# Tuning an antibody against a bacterial transposase

The target was a bacterial transposase, or possibly one domain of it. The site spanned helices and loops in the first half of the sequence, mixing aromatic and charged side chains.

Target: MSIRYSQDFKDSLVKLHQEGRSLKSLAEEFGPSKDSIAIWVKQATPVMIQGRSKTFKDVKQLDKRLAILEEENEILSRIA

Starting antibody Fv: VH: QVQLVQSGAEVKKPGSSVKVSCKASGYTFTSYAIHWVRQAPGQGLEWMGWIHLGLGLTQYNEKFKGRVTITADKSTSTAYMELSSLRSEDTAVYYCARRHGGTGYWGQGTTVTVSS VL: DIQMTQSPSSLSASVGDRVTITCKASQNVDDNLAWYQQKPGKAPKSLISSASSLASGVPSRFSGSGSGTDFTLTISSLQPEDFATYFCQQGYGIPFTFGQGTKVEIK

All structures and binding outcomes here were computed, and none was measured at the bench. The prefixes H: and L: mark the antibody's heavy and light chains, each numbered sequentially, while unprefixed residues belong to the target. Each variant was built on and compared with the best design so far, called the template.

## Variant 1

The L:p.Tyr92Lys/L:p.Ile94Pro variant was predicted to bind less strongly than the template. Both original CDR-L3 residues made backbone hydrogen bonds, to Tyr5 and Ile3 respectively. The variant had no reliable pose, but proline lacks an amide hydrogen and may have disrupted the pairing with Ile3.

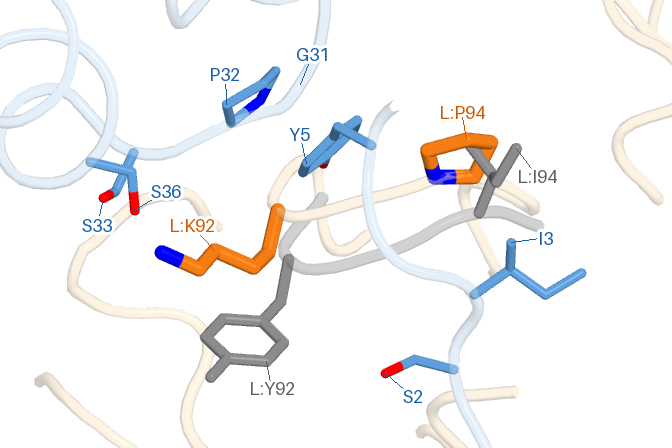
L:p.Tyr92Lys/L:p.Ile94Pro on the template's pose near Ile3 and Tyr5, with old side chains gray, new ones orange and target residues blue. In every panel, a dashed line is a polar contact in that particular model; the text counts only contacts that most of the models share.

## Variant 2

Binding was modelled for H:p.Arg99Tyr/L:p.Ser50Gln, which hurt it badly. H:Arg99 had skimmed Glu28 through Gly31, and L:Ser50 had rested against Lys34. Lost positive charge near the glutamates or crowding at Lys34 could have mattered, though the new pose was too uncertain to tell.

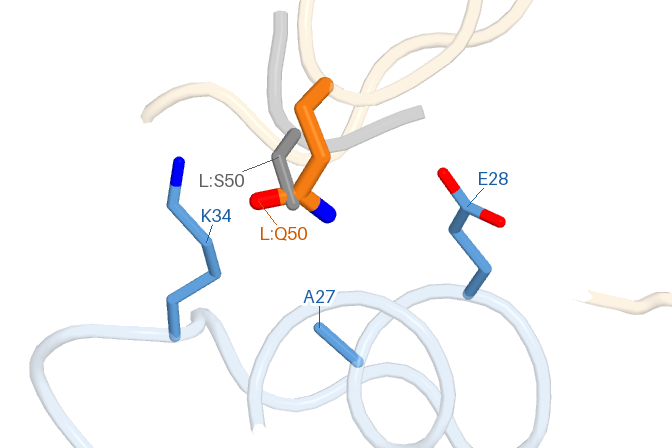
L:p.Ser50Gln beside Ala27, Glu28 and Lys34.

## Variant 3

Once H:p.Leu55Ser/L:p.Phe96Gln was introduced, the predicted interaction weakened. H:Leu55 had covered Ser12, Leu16 and Phe30, while L:Phe96 met Tyr5 and Phe30. No dependable pose emerged, but the polar replacements plausibly gave up hydrophobic packing.

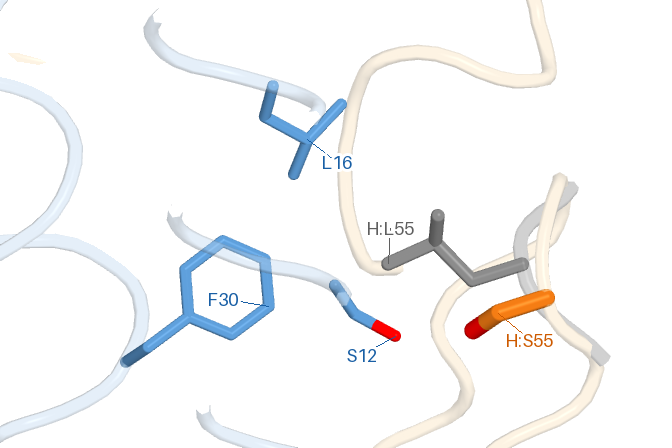
H:p.Leu55Ser with Ser12, Leu16 and Phe30.

## Variant 4

Due to H:p.Leu55Phe/L:p.Phe96Asp, the computed interaction was severely undermined. The same two positions flanking Phe30 now carried a larger ring and a negative charge. Their contacts could not be established, and either crowding or charge burial might have been responsible.

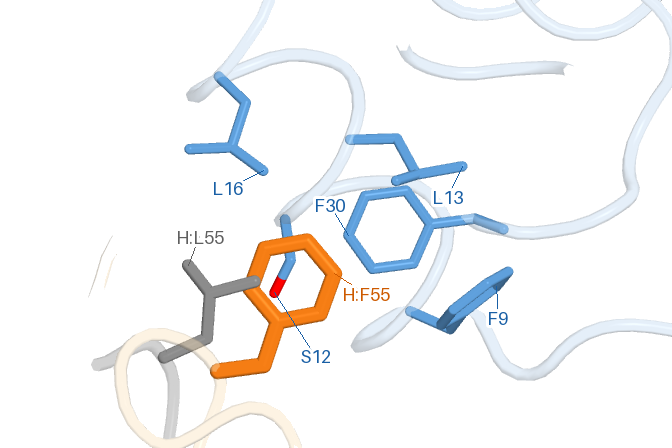
H:p.Leu55Phe among Phe9, Ser12, Leu16 and Phe30.

## Variant 5

The L:p.Ser53Asp/L:p.Ile94Leu variant was predicted to bind more strongly, and it became the template. L:Asp53 kept serine's contact with Lys24 and added a salt bridge to Lys34. L:Leu94 preserved the backbone bond to Ile3 while its packing moved from Ile3 to Tyr5. Either change might have outweighed the lost contact between L:Ser49 and Glu28.

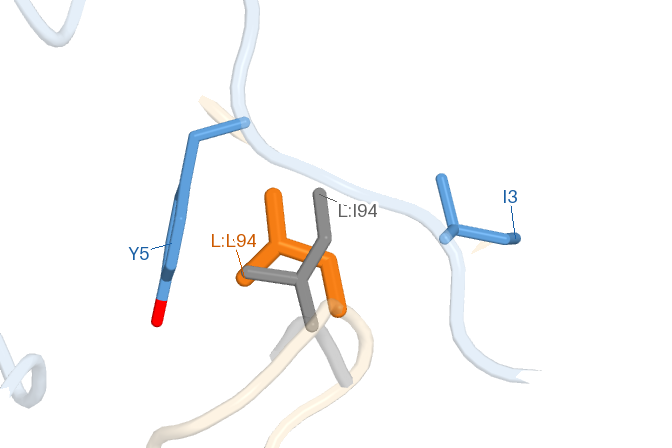
L:p.Ile94Leu next to Ile3 and Tyr5.

## Variant 6

Modelling H:p.Gly101Asp/L:p.Ala55Asp indicated that the pair hurt binding. H:Gly101's backbone bond to Glu28 gave way to glancing contacts with Ser25 and Glu28, and L:Asp55 lost alanine's faint touch on Glu28. The pose shifted, perhaps because the new acids repelled that glutamate.

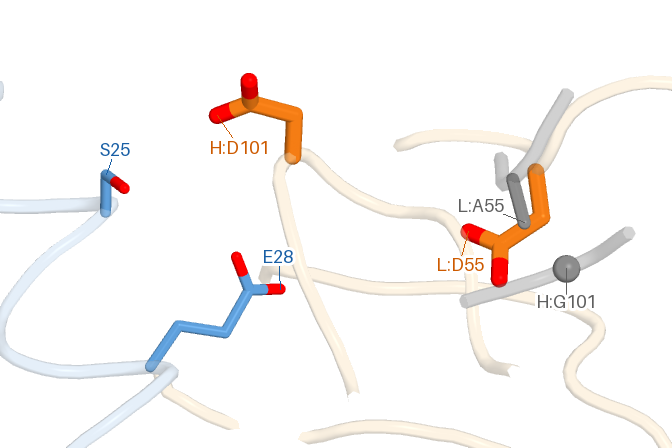
H:p.Gly101Asp/L:p.Ala55Asp near Ser25 and Glu28, with the template overlaid on the new pose.

## Variant 7

With L:p.Ser50Tyr/L:p.Leu54Val/L:p.Tyr92Phe in place, the predicted interaction weakened sharply. The original residues had hydrogen-bonded to Lys34, Lys24 and Arg4, respectively. The variant could not be placed confidently, though tyrosine may have been too large for serine's spot against Ser33.

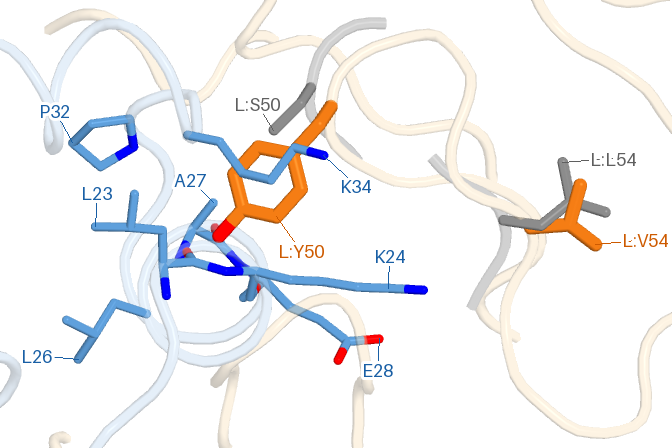
L:p.Ser50Tyr/L:p.Leu54Val on the template's pose near Lys24, Glu28 and Lys34.

## Variant 8

Due to H:p.Gly104Ser/L:p.Tyr92Asp, the modelled interaction was reinforced, and both mutations were carried forward. L:Tyr92 had engaged Arg4, whereas L:Asp92 only brushed Gly31 and Ser33. Neither H:Gly104 nor H:Ser104 made steady contact.

The gain may instead have come from a shift in pose. H:Trp50 gained a hydrogen bond to the Phe30 backbone, H:Leu55 settled against Phe30 and H:Leu57 against Phe9. In exchange, H:Tyr32 lost its packing with Arg21 and Glu29, and H:Leu55 left Leu16.

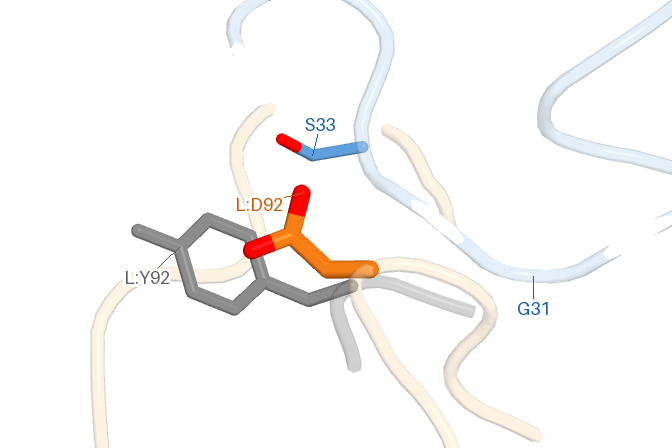
L:p.Tyr92Asp near Gly31 and Ser33, with the previous template overlaid on the new pose.

## Variant 9

The H:p.Gly102Ser/L:p.Ser49Tyr/L:p.Gly93Asn variant was expected to bind far less strongly than the template. The first two positions lost faint contacts with Glu28, while L:Asn93 retained the backbone bond to Gly31. Lys24 switched its salt bridge from L:Asp53 to L:Asp31, and L:Asp92 gained a backbone bond to Ser33. These changes did not explain so large a drop.

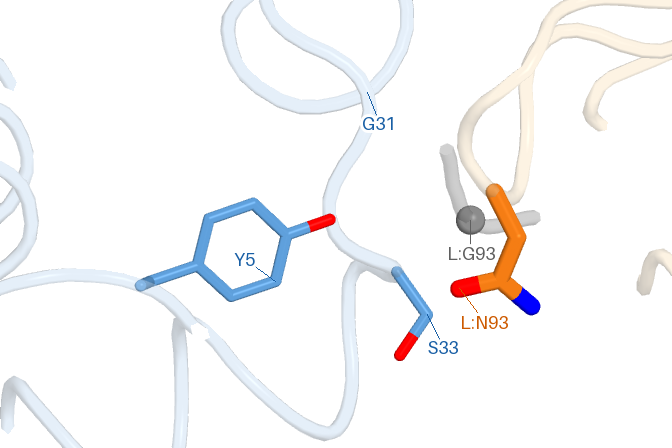
L:p.Gly93Asn with Tyr5, Gly31 and Ser33.

## Variant 10

Binding was computed for H:p.His52Lys/L:p.Asp53Glu/L:p.Asp92Ser, which hurt it greatly. H:His52 had leaned on Phe30, L:Asp53 had paired with Lys24, and L:Asp92 had grazed Gly31 and Ser33. Lysine may have suited Phe30 poorly, but no trustworthy pose was available to check this.

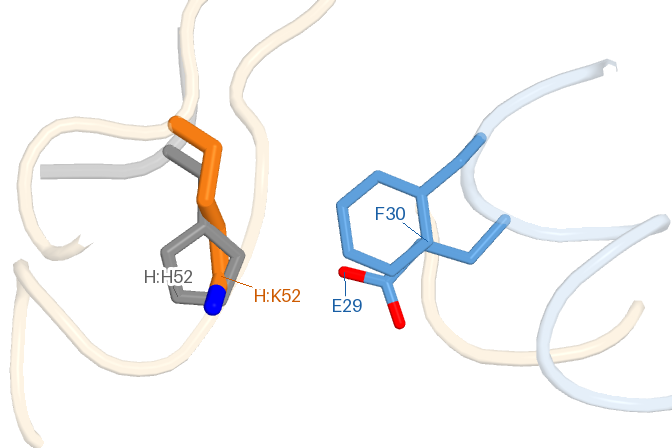
H:p.His52Lys beside Glu29 and Phe30.

## Variant 11

Once H:p.Tyr32Thr/H:p.Leu55Phe was introduced, predicted binding fell steeply and the pose became uncertain. H:Tyr32 had only skimmed Glu29, whereas H:Leu55 sat against Ser12 and Phe30. This second setback involving H:Phe55 suggested that leucine fitted better, although the mutation was never tested alone.

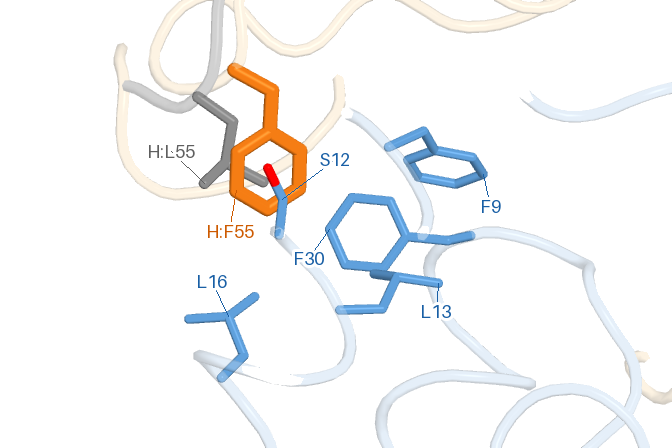
H:p.Leu55Phe near Ser12, Leu13, Leu16 and Phe30.

## Variant 12

H:p.Gln59Phe/H:p.Gly102Tyr left the computed interaction essentially undisturbed, so the template stayed. H:Phe59 kept glutamine's contact with Phe9 and also reached Tyr5. H:Tyr102, like the glycine, hardly met Glu28. Both positions apparently had room for a ring.

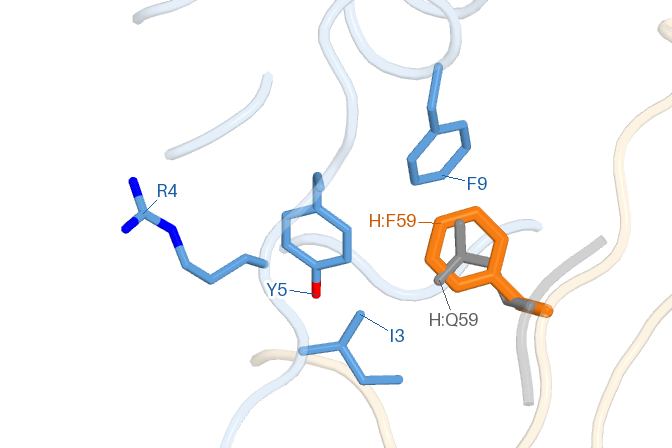
H:p.Gln59Phe with Ile3, Arg4, Tyr5 and Phe9.

## Variant 13

The L:p.Gly91Gln/L:p.Leu94Asn variant was predicted to bind much less strongly. L:Gly91 had lain lightly against Ala27 and Gly31, and L:Leu94 had packed against Gly31. With no credible pose to inspect, crowding and lost hydrophobic contact both remained possible causes.

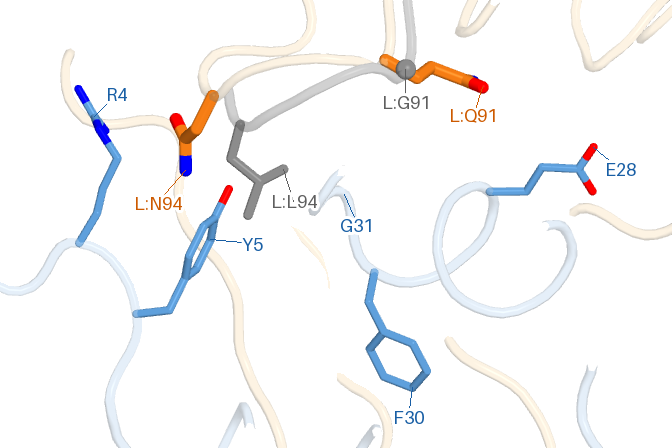
L:p.Gly91Gln/L:p.Leu94Asn on the template's pose near Tyr5, Phe30 and Gly31.

## Variant 14

Binding was modelled for L:p.Gly91Leu/L:p.Leu94Gln, which also hurt it severely and left the pose unresolved. Once again, the glycine near Gly31 had gained bulk and the leucine had turned polar, so the two effects could not be separated.

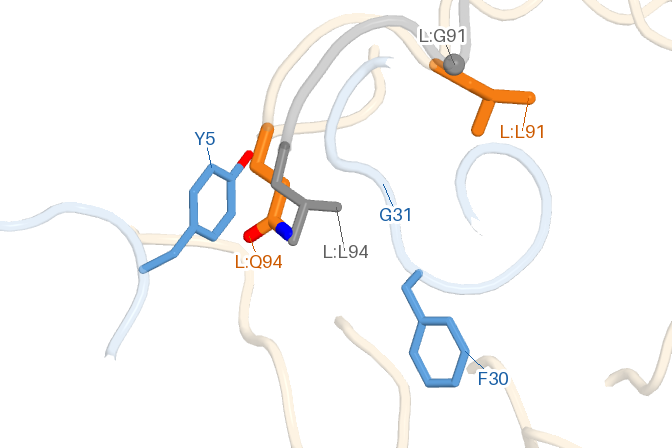
L:p.Gly91Leu/L:p.Leu94Gln on the template's pose beside Tyr5, Phe30 and Gly31.

## Variant 15

After H:p.Trp50Leu/H:p.Leu55Gly went in, the predicted interaction weakened drastically. H:Trp50 had spanned Phe9 and Phe30, with H:Leu55 also covering Phe30. The new contacts were unclear, but removing so much nonpolar surface, along with tryptophan's hydrogen bond donor, was probably costly.

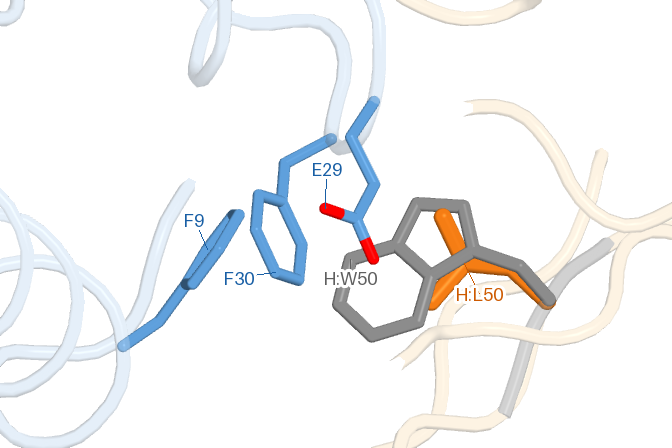
H:p.Trp50Leu on the template's pose near Phe9, Glu29 and Phe30.

## Variant 16

Due to H:p.His52Phe/H:p.Leu57Val/L:p.Phe96Ile, the modelled interaction was heavily undermined, and no convincing pose remained. The original residues had packed against Phe30, Phe9 and Gly31, respectively. All the replacements were hydrophobic, suggesting that shape mattered as well as greasiness.

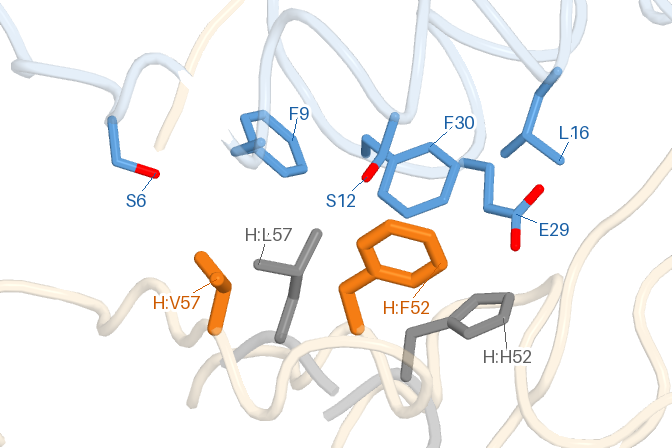
H:p.His52Phe/H:p.Leu57Val among Phe9, Ser12 and Phe30.

## Variant 17

The H:p.Leu57Tyr/L:p.Ser50Asn variant was predicted to bind about as strongly as the template and was not kept. H:Tyr57 retained contact with Phe9, reached Asp8 and hydrogen-bonded to both backbones. L:Asn50 touched Lys24 but lacked serine's hydrogen bonds to Lys24 and Glu28, so gains and losses may have cancelled.

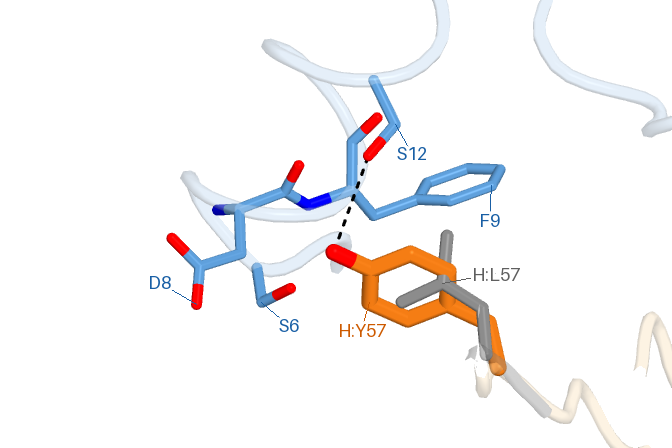
H:p.Leu57Tyr with Ser6, Asp8, Phe9 and Ser12.

## Variant 18

Binding was computed for H:p.Arg99Ile/H:p.Gly102Ser/L:p.Phe96Trp, which helped it, and all three mutations were kept. L:Trp96 extended phenylalanine's packing from Gly31 to Glu28 and Glu29 as well. H:Ile99 gave up arginine's bond to the Glu28 backbone, and H:Ser102 lost glycine's faint contact with that residue.

Elsewhere, H:His100 bonded to Ser25 and L:Asn32 to Lys34, while L:Ser50 released Lys24. The broader ring was a plausible contributor, but its effect was not isolated.

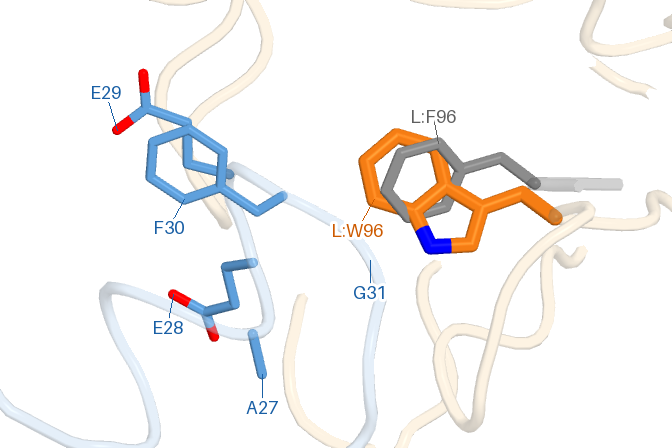
L:p.Phe96Trp beside Glu28, Glu29, Phe30 and Gly31.

## What this target wants from a binder

Variant 18, which also carried the mutations of variants 5 and 8, was the best design overall. Its predicted binding was far better than the starting antibody's, with moderate confidence in the modelled interface.

Final design: VH: QVQLVQSGAEVKKPGSSVKVSCKASGYTFTSYAIHWVRQAPGQGLEWMGWIHLGLGLTQYNEKFKGRVTITADKSTSTAYMELSSLRSEDTAVYYCARIHGSTSYWGQGTTVTVSS VL: DIQMTQSPSSLSASVGDRVTITCKASQNVDDNLAWYQQKPGKAPKSLISSASDLASGVPSRFSGSGSGTDFTLTISSLQPEDFATYFCQQGDGLPWTFGQGTKVEIK

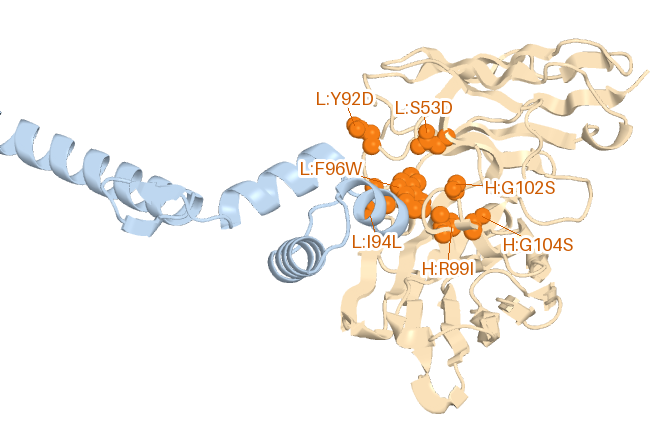
The final complex, with the target pale blue, the antibody pale orange and mutated side chains as orange spheres.

The predictions favored a closely fitted, largely hydrophobic cover for Phe9 and Phe30. It came from a broad aromatic at H:Trp50, a compact ring at H:His52 and aliphatic side chains at H:Leu55 and H:Leu57, although tyrosine was tolerated at the last of these. Alongside it, nonpolar L:Leu94 met Ile3, Tyr5 and Gly31, and L:Trp96 lay across Glu28, Glu29 and Gly31.

Around this core, the predictions favored acids facing the lysines, with L:Asp53 at Lys24 and L:Asp31 at Lys34. Hydrogen bonds completed the fit: H:Ala33 and H:His35 held Glu29, H:His100 reached Arg21 and Ser25, small polar L:Ser50 met Glu28, and the L:Gly93 backbone paired with Gly31.

The cautions are tentative because mutations always came in groups. The predictions argued against shrinking the residues around Phe30 or making them more polar, replacing H:Leu55 with phenylalanine, and adding acids near Glu28. They also disfavored large replacements for L:Ser50, and extra bulk at L:Gly91 combined with a polar replacement for L:Leu94.